# Recognition of CIC11C00000002509 by a minibinder

The target was CIC11C00000002509 from [Candida] intermedia, possibly a single domain of it.

Target sequence: MDAASVRVNSTTLREFAGRIVRVVGKVESFDGASELARLNAGGPVDVLVPPGSHLEEGKIYEIIGKASVSDFKINAYSMLEVSDNTNLDVANKLATYVQKVPELFYST

Starting binder: MTKKEVVKELKKDGVDMEDIFLMLIEAKEQGKLEKKVKKARKKLKKAIKKDPKLRGKKKIIESSFDLLVKAIN

Computed backbone of the complex, before any changes:
């Protein structure tokens, strides 16, 4: 089953509230007490990680989770560290461009 | 079969439309989109000819590629 995770960045995230989203971003801060990570994905994106999880500041992650309808934080259930050489600018542009081709990349 | 389902199936057959899109986006940033599109289309046609699984999906593969090109121009 593919829940059609939608590639988003900071500027497109709000349009997909309530859906499973996928974002690639660099961790700017992580607060273990609140389990809140703040990522840069063409702007700020807040991610709530599962209890006991840790995201390392300065590393780039691919996050899959459900975008909250109330505050647009991503409730993550998959967190994969990706290469430090990941081209974030291109990843952010991909998230924007896939909106122009929904018929190939996610259900509308 | 939806186009999304086709893209998923093509990935299993070795044609990753997201990777193609990433390459086209990079080429556009470098001012080389037209050259890259021509090169990618040629490579894709060759791959379709070589692989029976892709040959049966030629029309869908090429129309999907055309959609990517249209979206980025």
């Amino acid at each position: 089953m593919d829940a059609a995770s939608v590639r988003v960045n900071s500027t497109t995230l709000r349009e997909f509230a309530g859906r499973i989203v996928r974002v690639v971003g660099k961790v700017e801060s992580f607060d273990g007490a609140s389990e809140l990570a703040r990522l840069n994905a063409g702007g700020p994106v807040d991610v709530l990680v599962p209890p006991g999880s840790h995201l390392e500041e300065g590393k780039i992650y691919e996050i899959i989770g459900k975008a909250s309808v109330s505050d647009f934080k991503i409730n993550a259930y998959s967190m994969l560290e990706v290469s430090d050489n990941t081209n974030l600018d291109v990843a952010n542009k991909l998230a924007t461009y896939v909106q122009k081709v929904p018929e190939l990349f996610y259900s509308t | 079969m939806t186009k999304k389902e086709v893209v998923k199936e093509l990935k299993k057959d070795g044609v990753d439309m997201e990777d193609i899109f990433l390459m086209l986006i990079e080429a556009k940033e470098q001012g080389k989109l037209e050259k890259k599109v021509k090169k990618a289309r040629k490579k894709l046609k060759k791959a379709i000819k070589k692989d029976p699984k892709l040959r049966g999906k030629k029309k869908i593969i090429e129309s999907s590629f055309d959609l990517l090109v249209k979206a980025i121009n």

All structures and binding outcomes described here came from computation, not experiment.

## Beside the target's Y97

The first variant, I72G, replaced a residue on the binder's fourth helix that packed against the target's Y97. It was predicted to be very harmful, and no reliable pose emerged. Glycine offers an aromatic ring no side chain and tends to loosen helices, and either could have mattered.

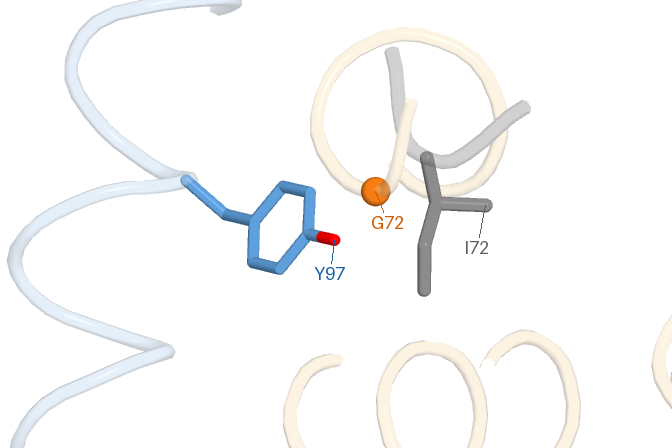
I72G overlaid on the earlier pose near Y97, with the old side chain gray, the new one orange and target residues blue. The close-ups each come from a single predicted structure, whose polar contacts are dashed; only those that persist from model to model count as bonds in the text.

I72L exchanged the same isoleucine for its isomer. This was predicted to be harmless but no improvement, so isoleucine stayed. Leucine still touched the target's Y97, although the binder's K28 lost its hydrogen bond to that ring. Either hydrophobic shape apparently served.

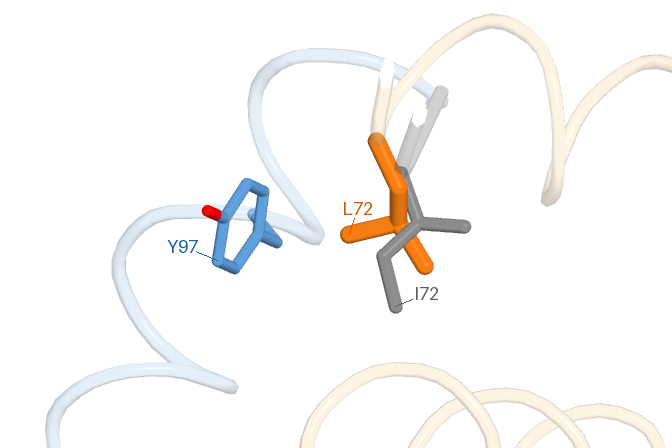
I72L beside the target's Y97.

## The target's C-terminal segment

K4I altered a first-helix lysine that packed on the target's F105 and Y106 and shared a backbone hydrogen bond with its E103. The variant came out ahead in the prediction and became the working design. Isoleucine kept those contacts and added the target's L104, while the binder's K28 and I72 let go of Y97. An uncharged side chain probably suited this hydrophobic patch better.

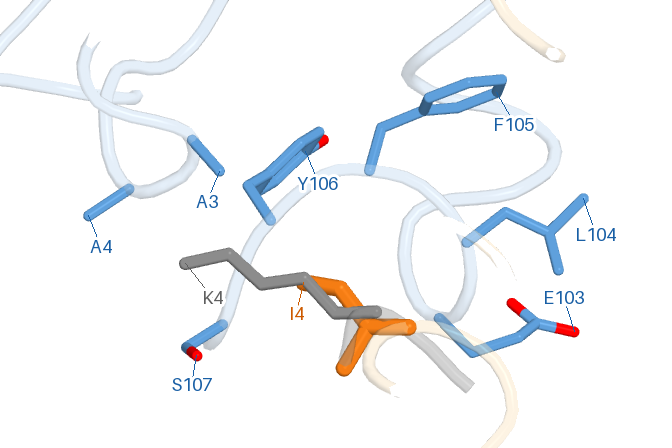
K4I among the target's E103, L104, F105 and Y106.

## The second helix and the flanks of the interface

E26A/E29N removed two glutamates from the binder's second helix. E26 had rested on the target's V90, and E29 had formed a salt bridge with its K93. Together they were expected to reduce affinity sharply, and no dependable pose remained. Either loss could have been responsible.

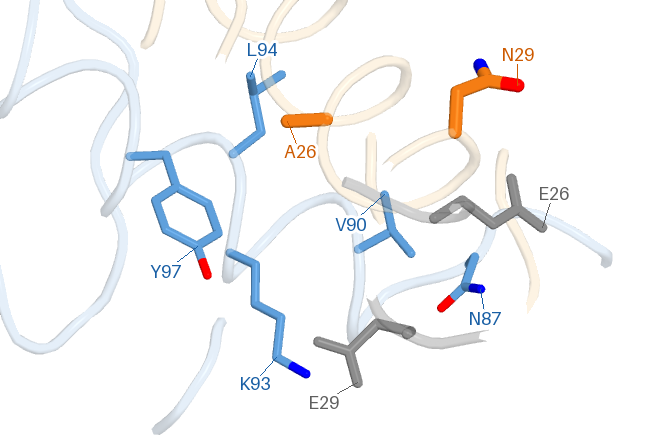
E26A/E29N overlaid on the earlier pose near the target's V90 and K93.

E26V changed only the glutamate lying against the target's V90. It too was expected to hurt badly, leaving the binder's placement uncertain. The contact with V90 hardly explained so large an effect, though glutamate's length or charge may have mattered.

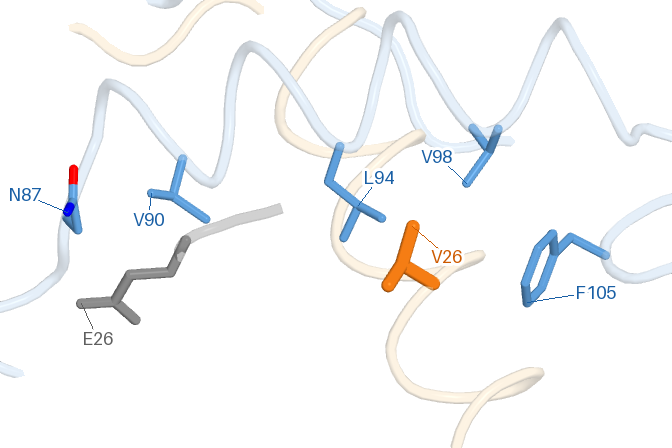
E26V overlaid on the earlier pose near the target's N87, V90 and L94.

I4Y/L67K replaced the isoleucine lying along the target's L104, F105 and Y106, along with a fourth-helix leucine that also touched L104. The pair was predicted to destabilize the complex severely. Without a trustworthy pose, thinner packing around L104 was only a possible cause.

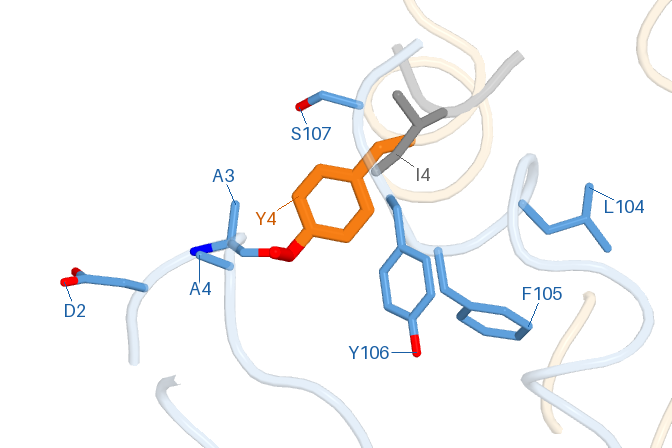
I4Y near the target's L104, F105, Y106 and S107.

E29N/L67K gave up the glutamate paired with the target's K93 and the leucine against its L104. This variant fell far behind in the prediction, with no settled binding mode. Disturbing both ends of the interface may have been too much in this setting.

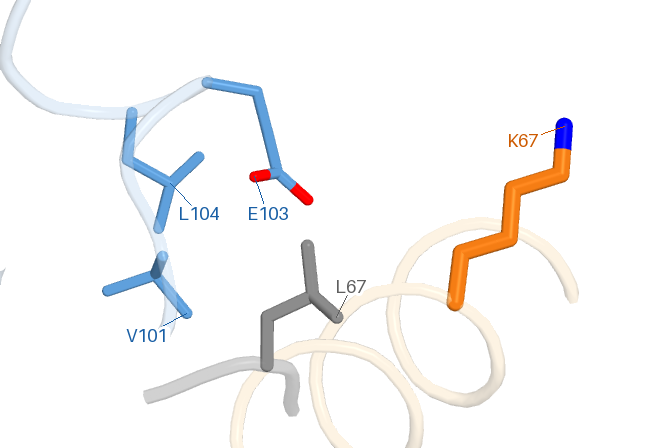
L67K overlaid on the earlier pose near the target's V101, E103 and L104.

L22T/I25E acted on the middle of the second helix, where L22 touched the target's L94 and I25 lay against its V90, K93, L94 and Y97. The predicted harm was large, and no credible pose was found. Burying a carboxylate at position 25 would plausibly be costly, but that replacement was not tested alone.

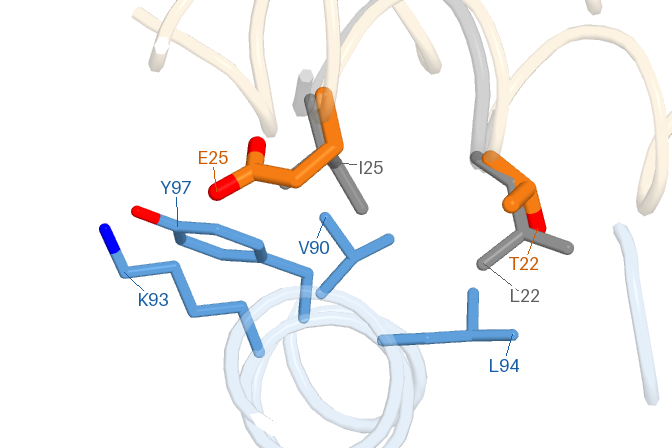
I25E/L22T facing the target's V90, K93, L94 and Y97.

E29D/S64P shortened the acid paired with the target's K93 and replaced a serine touching its L104. The variant was expected to reduce affinity greatly and could not be placed reliably. Proline may have distorted the fourth helix, or aspartate may have fallen short of the lysine.

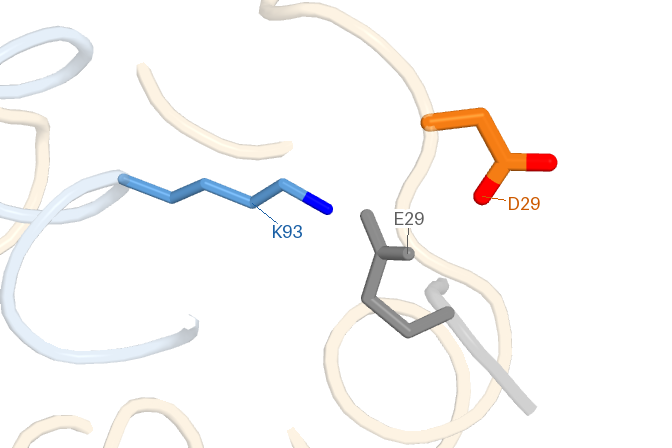
E29D overlaid on the earlier pose near the target's K93.

L22A/E29T trimmed the leucine on the target's L94 and the glutamate bridging to its K93. These replacements were predicted to be very harmful, again without a firm pose. Threonine cannot form a salt bridge and favors helices poorly, though its share of the effect was unknown.

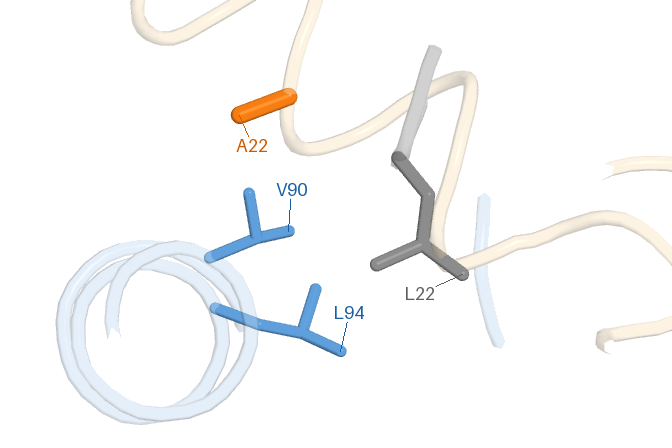
L22A near the target's V90 and L94.

I4Y/E29N/L67K/L68M combined earlier replacements with one at L68, which had packed on the target's L104 and F105. I4 and L67 had also touched L104, and E29 had paired with the target's K93. The combination was predicted to stabilize the complex and became the working design.

Y4 kept the backbone bond to the target's E103 and lay along F105, Y106 and S107, while N29 hydrogen-bonded to K93. K67 packed on the target's V101 and formed a salt bridge with E103, M68 covered L104, and I72 regained Y97. Since I4Y/L67K and E29N/L67K had both fared poorly, the replacements seemed to depend on one another. Flexible methionine may have accommodated the new lysine, but no variant isolated its role.

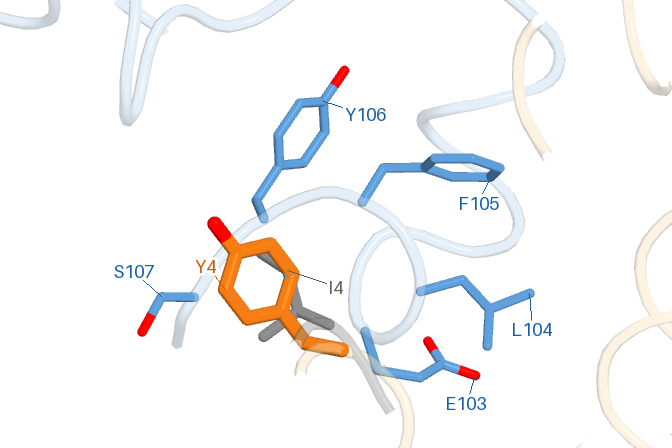
I4Y alongside the target's E103, F105, Y106 and S107.

Y4F/L22I removed the hydroxyl from the tyrosine lying along the target's F105, Y106 and S107, and reshaped the leucine on its L94. Modest as they looked, the replacements were expected to hurt severely, and no convincing pose survived. The missing hydroxyl or isoleucine's branching near the backbone could have been the cause.

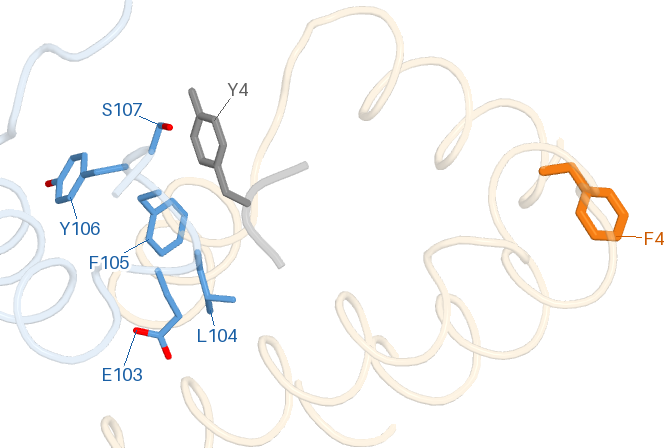
Y4F overlaid on the earlier pose near the target's F105, Y106 and S107.

K8Q/L22M changed a first-helix lysine with no steady partner and, again, the leucine on the target's L94. This was expected to enhance affinity, and both replacements were carried forward. M22 reached the target's V90 as well as L94, while Q8 only grazed its A3. Wider packing or the removal of a positive charge might have contributed.

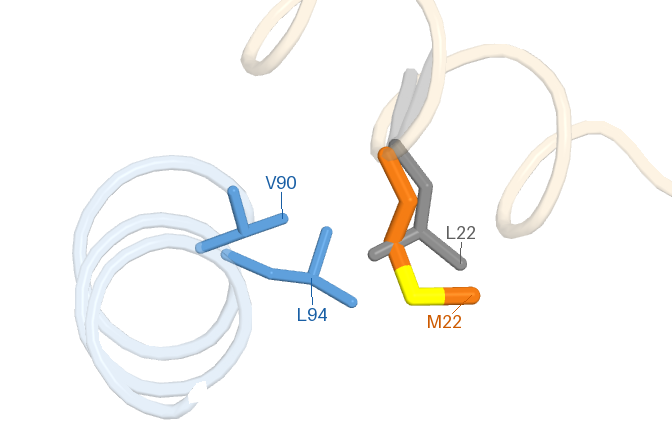
L22M beside the target's V90 and L94.

## The center of the interface

V7I/E18L/F21H/I72Q involved V7 on the target's L104, I72 on its Y97, and E18, which touched its F105 and formed a salt bridge with its R7. The binder's F21 had nestled among the target's L94, Y97, V98, V101 and F105. The variant came out far behind in the prediction, with no reliable pose. A polar ring in that hydrophobic hollow and the lost salt bridge were likely, but unseparated, causes.

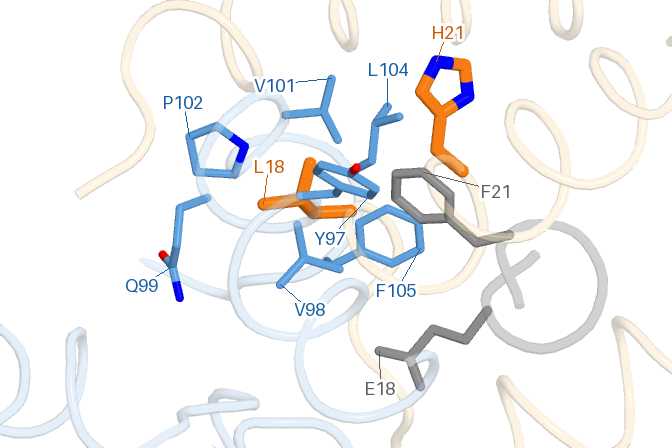
F21H/E18L overlaid on the earlier pose near the target's Y97, V98, V101 and F105.

## The outer surface and the rim

Q30N/K58R changed residues on the second and fourth helices that had no lasting contact with the target. The pair was predicted to be helpful and entered the working design. Neither new side chain found a partner, and the binder's M68 was left without a contact to the target's F105, so the interface did not explain the gain.

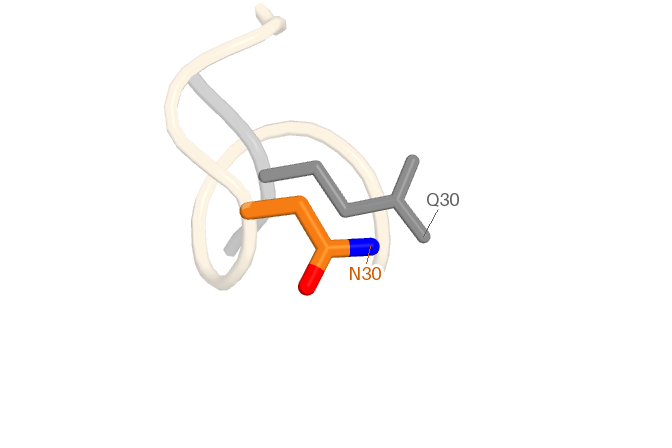
Q30N, with no target residue close enough to draw.

E9L replaced a first-helix glutamate that made no steady target contact. It was expected neither to help nor to hurt and was not kept. Leucine likewise had nothing on the target to pack against.

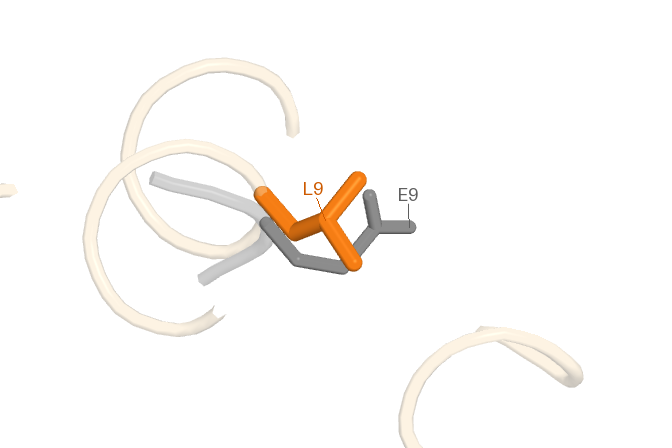
E9L, with no target residue close enough to draw.

M22A cut back the methionine spanning the target's V90 and L94. Predicted affinity was essentially unchanged, and methionine was retained. Alanine only brushed those residues, which suggested that bulk here was dispensable and cast doubt on packing as the source of the K8Q/L22M gain.

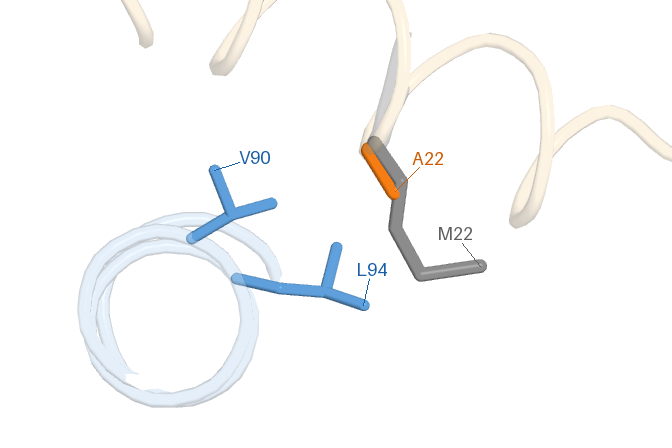
M22A beside the target's V90 and L94.

K42R exchanged a third-helix lysine that had no stable partner on the target. It was predicted to be harmless, without benefit, and was set aside. Arginine preserved the charge and also stayed clear of the interface.

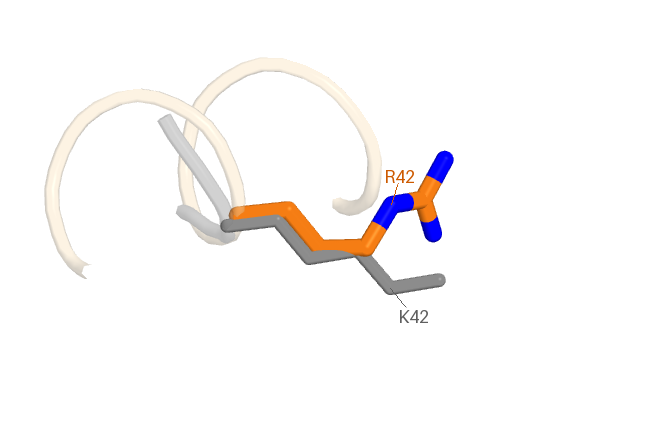
K42R, with no target residue close enough to draw.

E26A/N29D/K67L/M68L altered both flanks. E26 had touched the target's V90, N29 had hydrogen-bonded to its D89 and K93, K67 had met its V101 and E103, and M68 had covered its L104. The variant was predicted to destabilize the complex greatly. The binder shifted, and of the four new residues only L68 held a contact, with L104. The binder's Y4, M17 and E18 also lost contacts. Losing polar anchors on both flanks may have let it slide.

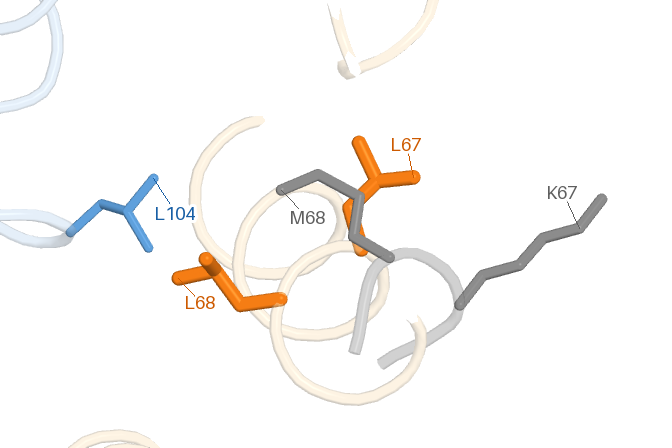
M68L/K67L near the target's L104, with the old binder overlaid on the new pose.

## What the target wants from a binder

The best design carried K4Y/K8Q/L22M/E29N/Q30N/K58R/L67K/L68M and came out far ahead of the start in the prediction, with a confidently modelled interface.

Final binder: MTKYEVVQELKKDGVDMEDIFMMLIEAKNNGKLEKKVKKARKKLKKAIKKDPKLRGKRKIIESSFDKMVKAIN

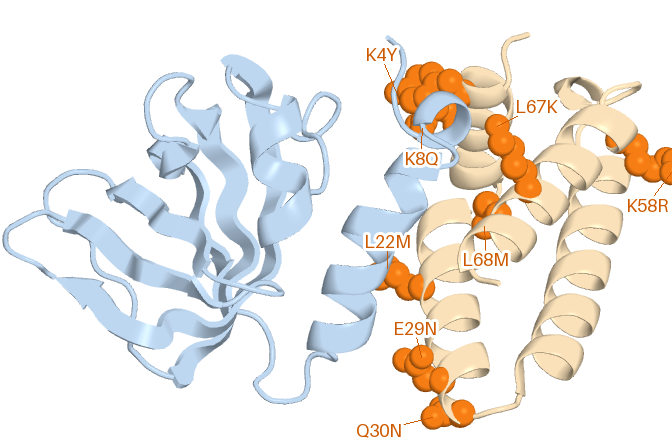
The final complex, with the target pale blue, the binder pale orange and side chains differing from the start as orange spheres.

The predictions favored a hydrophobic center, with the binder's F21 and I25 covering the target's helical face from V90 to V101. The binder's V7, M17 and M68 covered the target's L104 and F105. Position 4 preferred isoleucine to lysine, or tyrosine as part of a combination, and position 72 accepted isoleucine or leucine beside the target's Y97. Position 22 could be methionine or alanine.

Around that center, the favored design placed E18 against the target's R7, E26 on its V90, N29 by its D89 and K93, and K67 against its E103. N29 and K67 were predicted to help only when accompanied by Y4 and M68.

The clearest replacements to avoid were glycine at 72 and valine at 26. Polar residues at 21 or 25, alanine at 26 and proline at 64 were also disfavored, although each was seen only alongside other replacements.